# Modelling changes to a minibinder against a lipoyl-binding domain

The target is a lipoyl-binding domain-containing protein from Lactobacillales.

Target sequence: MIKEVLFPKLSAKTNDGVIVKWNKKVGQEVELDEVLYEVETEKTIIEVESPLAGVLKEIKAEEGDTVKVDQVIAEMEVD

Starting binder sequence: PSEEGLYEKVDGIVEKAMSVKRKHPQMSERALIIFMDSQLENLADEYPEEVTREKFRELRAYMRDLFEERMEEFAREQ

All structures and outcomes here are computed by a structural model, and none has been verified by measurement.

## H24N

The first mutant carries H24N, and the prediction is enhanced binding. In a binder loop, H24 rests against the target's V18 and T66 and hydrogen bonds to T66. N24 keeps the bond and the contact with V18, giving up the packing against T66.

Asparagine can hydrogen bond much as histidine does, with less bulk, so it may fit this strand surface more easily, although no new contact accounts for the gain. H24N is carried forward.

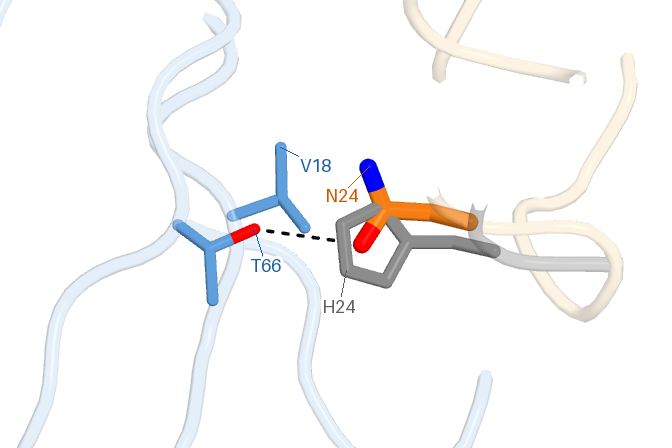
H24N beside the target's V18 and T66, with the old side chain in gray, the new one in orange and target residues in blue. These views use one predicted model apiece and draw its polar contacts as dashes; the discussion ignores those that don't recur across predictions.

## S28R + F35S

Once S28R + F35S is introduced, the binder is predicted to be far weaker than the best design so far. The model cannot place it reliably on the target, so only the old contacts offer clues.

The binder's loop residue S28 hydrogen bonds to the target's E40 through both backbone and side chain, while F35, in helix 2, lies against the target's E63 and G64. Arginine may be too long to replace serine's close bond, and serine cannot cover the surface that a phenyl ring does. Either could be responsible, and neither is kept.

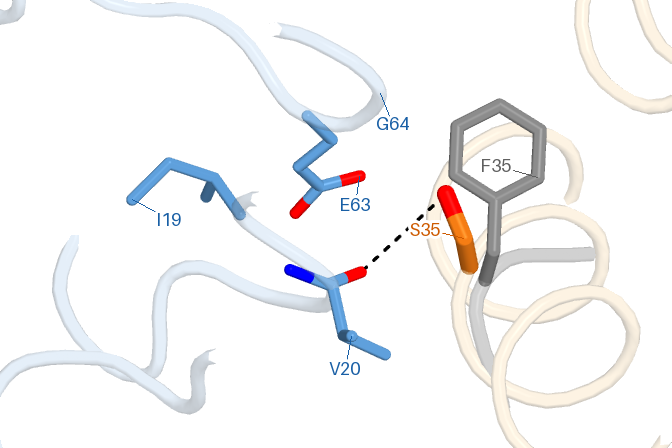
F35S with the target's I19, V20, E63 and G64.

## S28T + R30K

Taken together, S28T + R30K appears to favor binding in the model. Threonine keeps the hydroxyl of serine, and the binder's T28 preserves the hydrogen bonds to the target's E40 while adding packing against E40 and K43. In helix 2, K30 leans on the target's I45 as R30 did.

The extra methyl group of threonine is a plausible source of the gain, but the changes arrive together and share the credit. Both join H24N in the best design so far.

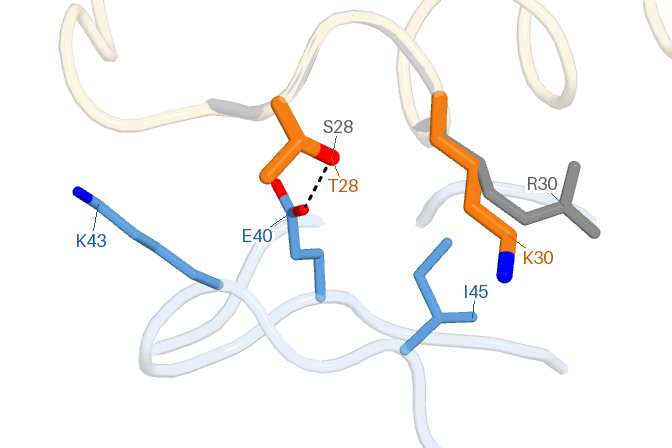
S28T + R30K with the target's E40, K43 and I45.

## I34K + S38W

With I34K + S38W in place, the target is predicted to be engaged far less well than by the best design so far. Both positions are in helix 2. The binder's I34 packs against the target's V20 and K21, whereas K34 lies against V20 and I45 and forms a salt bridge with E38. W38, like S38, contacts the target's K21 and hydrogen bonds to E63.

Elsewhere, the binder's T28 stops packing on E40, K30 leaves I45, and N42 loses its hydrogen bond to the target's K25. These losses suggest that the larger side chains shift the helix, at a cost the salt bridge does not repay. The pair is discarded.

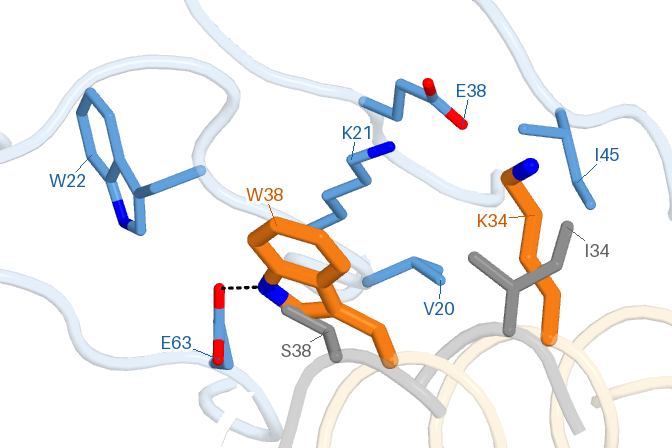
I34K + S38W with the target's V20, K21, W22, E38, I45 and E63.

## N42Y + F74Y

What N42Y + F74Y does to predicted binding is strengthen it. In helix 2, the binder's N42 hydrogen bonds to the target's K25 and E63, while Y42 only grazes those residues and W22. Position 74, in helix 3, makes no lasting contact with the target as either residue.

The contacts do not explain this gain, and an effect on the binder's own fold is only a possibility. Both changes are carried forward.

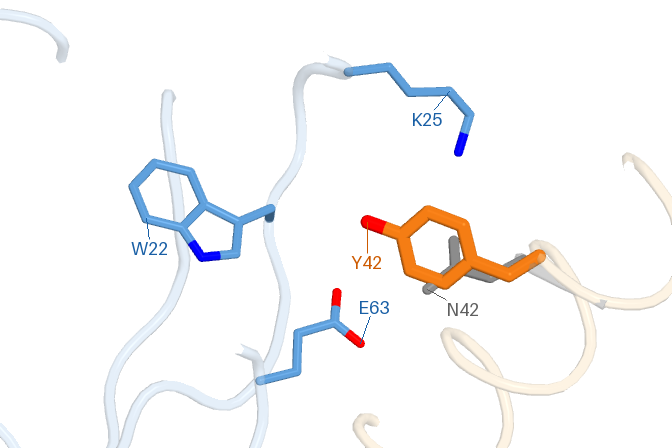
N42Y with the target's W22, K25 and E63.

## Q26E + T28W

For Q26E + T28W, the prediction is greatly reduced binding. The binder's loop residue Q26 brushes the target's E40 and K43, and E26 brushes only K43. W28 packs against E40, K43 and I45, but the hydrogen bonds that T28 makes to E40 vanish, including the backbone one.

The binder's M27 and I34 gain packing on the target's E40 and I45, respectively, yet this does not compensate. The large ring probably displaces the loop, and E26 also brings a negative charge near E40. Neither change stays.

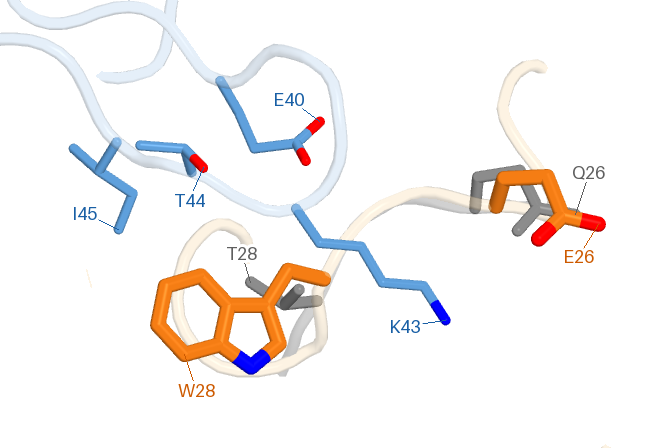
Q26E + T28W with the target's E40, K43, T44 and I45.

## F35A + E41N

Once F35A + E41N is made in helix 2, the binder is expected to be far weaker, and the model finds no dependable binding arrangement. Before the changes, the binder's E41 only skims the target's K21, whereas F35 sits against E63 and G64.

Glycine has no side chain, so G64 offers exposed backbone that a flat ring can cover and alanine may not reach. Losing the ring is the likelier cause, though this mutant does not isolate it. The best design so far stands.

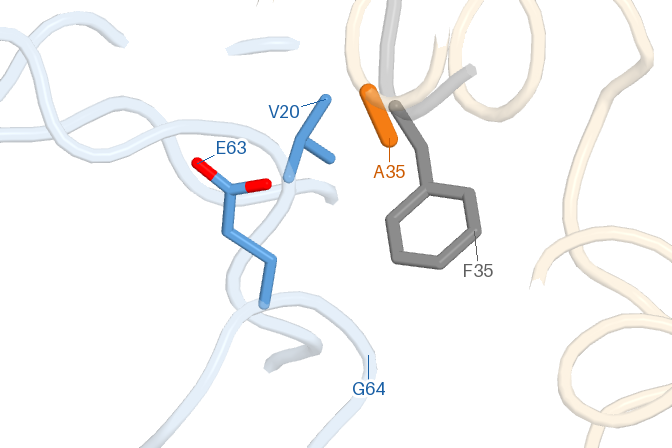
F35A with the target's V20, E63 and G64.

## V20N + Q26Y

As a pair, V20N + Q26Y appears to disfavor binding strongly in the model. The binder's V20, in helix 1, packs against the target's G64, and N20 scarcely reaches it. In the loop, Y26 makes the same faint contact with the target's E40 and K43 as Q26. The binder's I34 gains packing on the target's I45.

A polar amide in place of valine may loosen the nonpolar cover over G64, while the tyrosine adds no evident grip. Both changes are dropped.

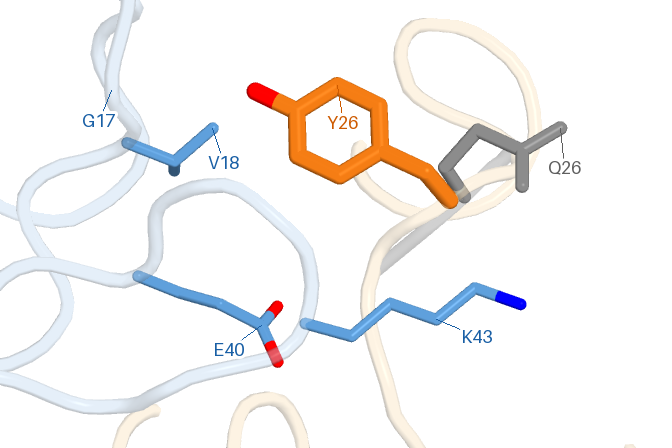
Q26Y with the target's G17, V18, E40 and K43.

## Q39H

With Q39H in place, modelled binding is weaker than for the best design so far. In helix 2, the binder's Q39 hydrogen bonds to the target's E63. H39 keeps that bond and packs against E63 too. The binder's Y42 also gains a hydrogen bond to E63, and A31 gains packing on the target's V20.

These added contacts leave the decline unexplained. Flexible glutamine may simply meet the carboxylate at a better angle than a rigid ring can. Q39 stays.

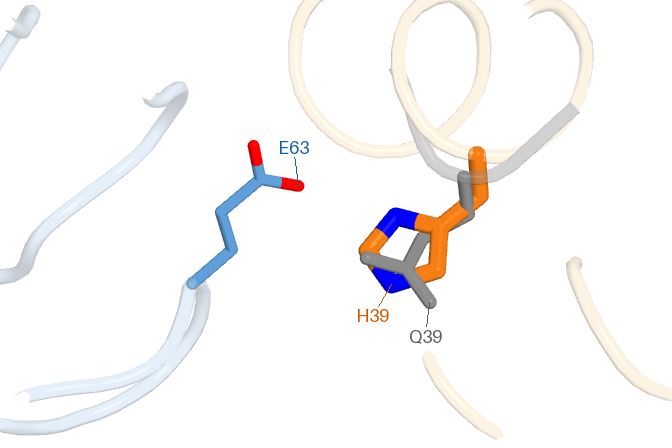
Q39H with the target's E63.

## F35T

What F35T does to predicted binding is weaken it. In helix 2, T35 still packs against the target's E63 and adds a hydrogen bond to the backbone of the target's V20, but the contact F35 makes with G64 is gone. The binder's K16 gains a hydrogen bond to the backbone of E63, and A31 packs on the target's V20.

This single change isolates position 35, and it suggests that covering G64 with the ring is worth more than the new polar contacts. F35 is retained.

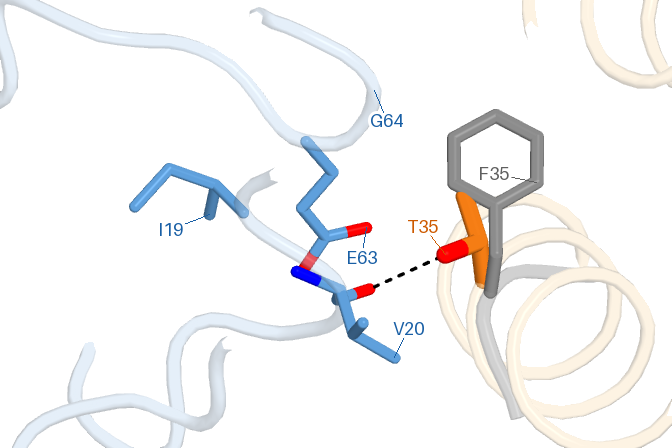
F35T with the target's I19, V20, E63 and G64.

## N24K + K30I

For N24K + K30I, the prediction is reduced binding. In the binder loop, K24 forms a salt bridge with the target's D16 and packs against V18 and T66, but lacks the hydrogen bond from N24 to T66. In helix 2, I30 contacts the target's I45 as K30 does. The binder's I34 also reaches I45, while its V20 comes away from the target's G64.

An exposed salt bridge often gives little net benefit, and here it may not offset the lost bond and packing. The pair is not kept.

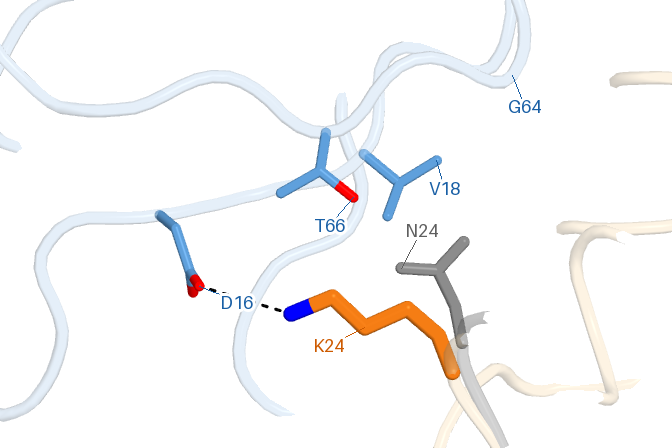
N24K with the target's D16, V18, G64 and T66.

## M27V + F35H

Once M27V + F35H is introduced, the binder is predicted to be far weaker, and its position on the target becomes uncertain. In the best design so far, the binder's loop residue M27 rests on the target's V18, and F35 in helix 2 covers E63 and G64.

Valine has less reach than methionine, and histidine is smaller and more polar than phenylalanine, so both contacts may suffer. Their effects cannot be separated, and both changes are set aside.

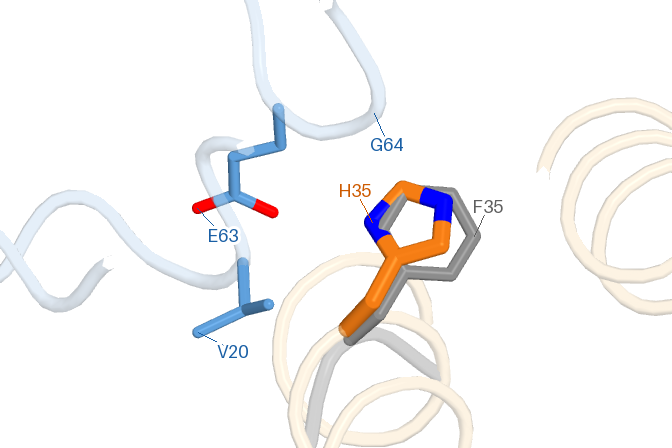
F35H with the target's V20, E63 and G64.

## Q26P + T28S

Taken together, the loop changes Q26P + T28S appear to disfavor binding in the model. The binder's S28 keeps the hydrogen bonds to the target's E40 but loses the packing of T28 against E40 and K43. P26 grazes only K43, where Q26 also grazes E40.

This fits a useful role for threonine's methyl group, although proline may also constrain the loop unfavorably. Q26 and T28 remain.

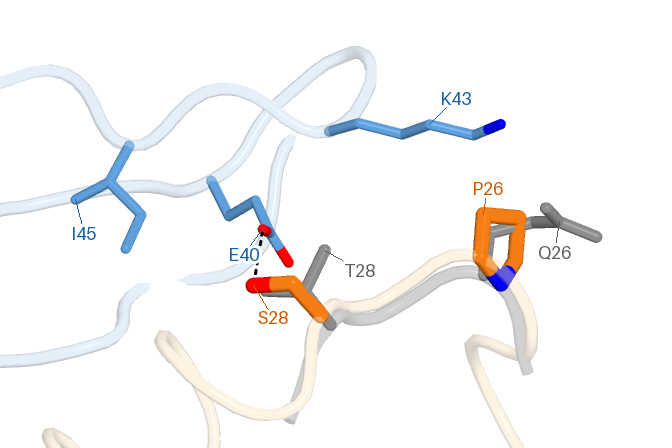
Q26P + T28S with the target's E40, K43 and I45.

## N24Y + R64Y

With N24Y + R64Y in place, predicted binding falls far below that of the best design so far. In the binder loop, Y24 keeps the V18 contact and T66 hydrogen bond of N24 and adds packing on the target's T66. The binder's M27 gains contact with the target's E40. Binder position 64, in helix 3, has no stable target contact before or after.

Nothing in these contacts explains so large a drop. Y24 resembles the original H24 in having a ring against T66, which may be a poorer fit, but R64Y could instead disturb the fold. Neither is adopted.

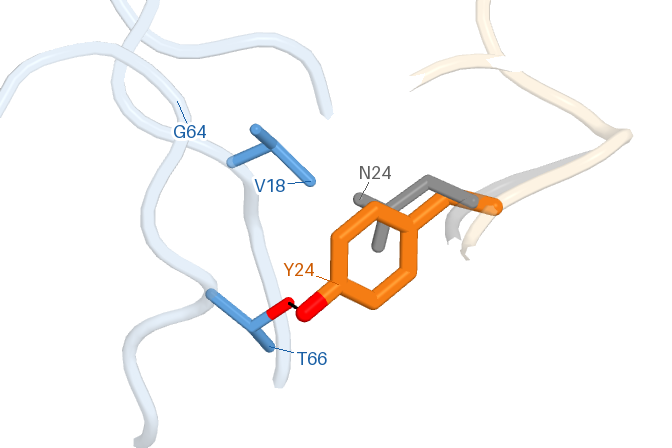
N24Y with the target's V18, G64 and T66.

## T28S + K30R

What T28S + K30R does to modelled binding is weaken it. The pair restores the starting residues at both binder positions. In the loop, S28 keeps the hydrogen bonds to the target's E40 but sheds the packing on E40 and K43. In helix 2, R30 contacts the target's I45 as K30 does, and A31 gains packing on the target's V20.

Both mutants that return to serine fare worse, which points toward threonine's packing, though each has a companion change. T28 and K30 stay.

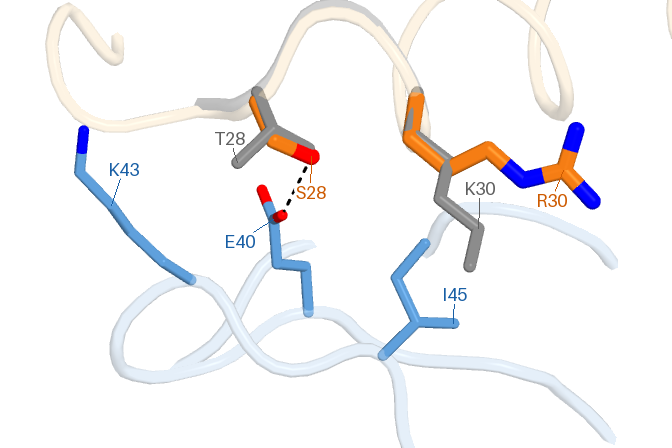
T28S + K30R with the target's E40, K43 and I45.

## E41Q + D45N

For E41Q + D45N, the prediction is reduced binding. Both changes turn acids in helix 2 into neutral amides. The binder's Q41 loses the light contact of E41 with the target's K21, and N45 only brushes the target's K25, with which D45 forms a salt bridge. The binder's Y42 gains a hydrogen bond to the target's E63.

Removing negative charge opposite these lysines probably costs attraction, most visibly at position 45. The pair is not carried forward.

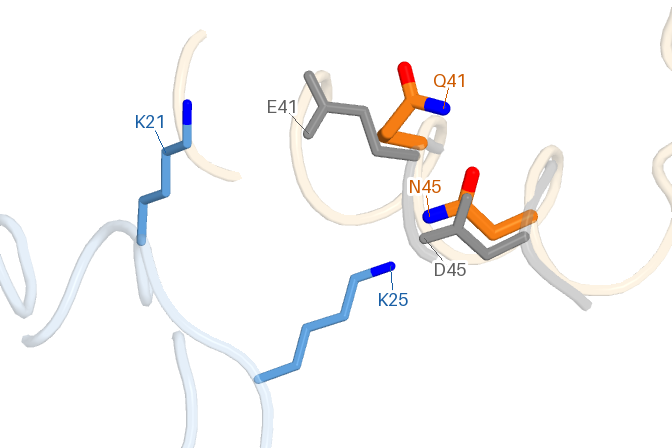
E41Q + D45N with the target's K21 and K25.

## The final design

The best design overall carries H24N + S28T + R30K + N42Y + F74Y. It is predicted to bind far better than the starting binder, and its interface is modelled with confidence.

Final binder sequence: PSEEGLYEKVDGIVEKAMSVKRKNPQMTEKALIIFMDSQLEYLADEYPEEVTREKFRELRAYMRDLFEERMEEYAREQ

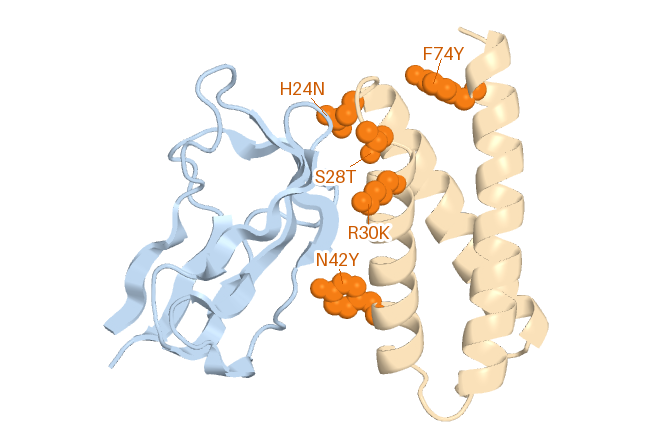
The final complex, with the target in pale blue, the binder in pale orange and side chains that differ from the start as orange spheres.

## What this target wants from a binder

In the binder loop, the predictions favor compact hydrogen-bonding residues: N24 at the target's V18 and T66, and T28 at its E40 and K43. Nonpolar side chains supply much of the packing, with the binder's M27 on the target's V18, A31 on E40 and I45, and I34 on V20 and K21. The binder's K30 also rests on I45.

Around the target's G64, the predictions favor nonpolar cover from the binder's V20 and especially F35, since every mutant that replaces this ring fares worse. Polar partners complete the interface, with the binder's S38 and Q39 bonding to the target's E63 and an acidic D45 facing K25. Y42 and Y74 are favored as a pair, for unclear reasons.

The predictions argue against bulky residues at binder positions 24, 28 and 38, a charge at 34, polar replacements at 20, and neutralizing 41 and 45, although these lessons come mostly from paired changes. They also argue against giving up established contacts for new ones, as several mutants gain a salt bridge, a hydrogen bond or extra packing and are still predicted to bind less well.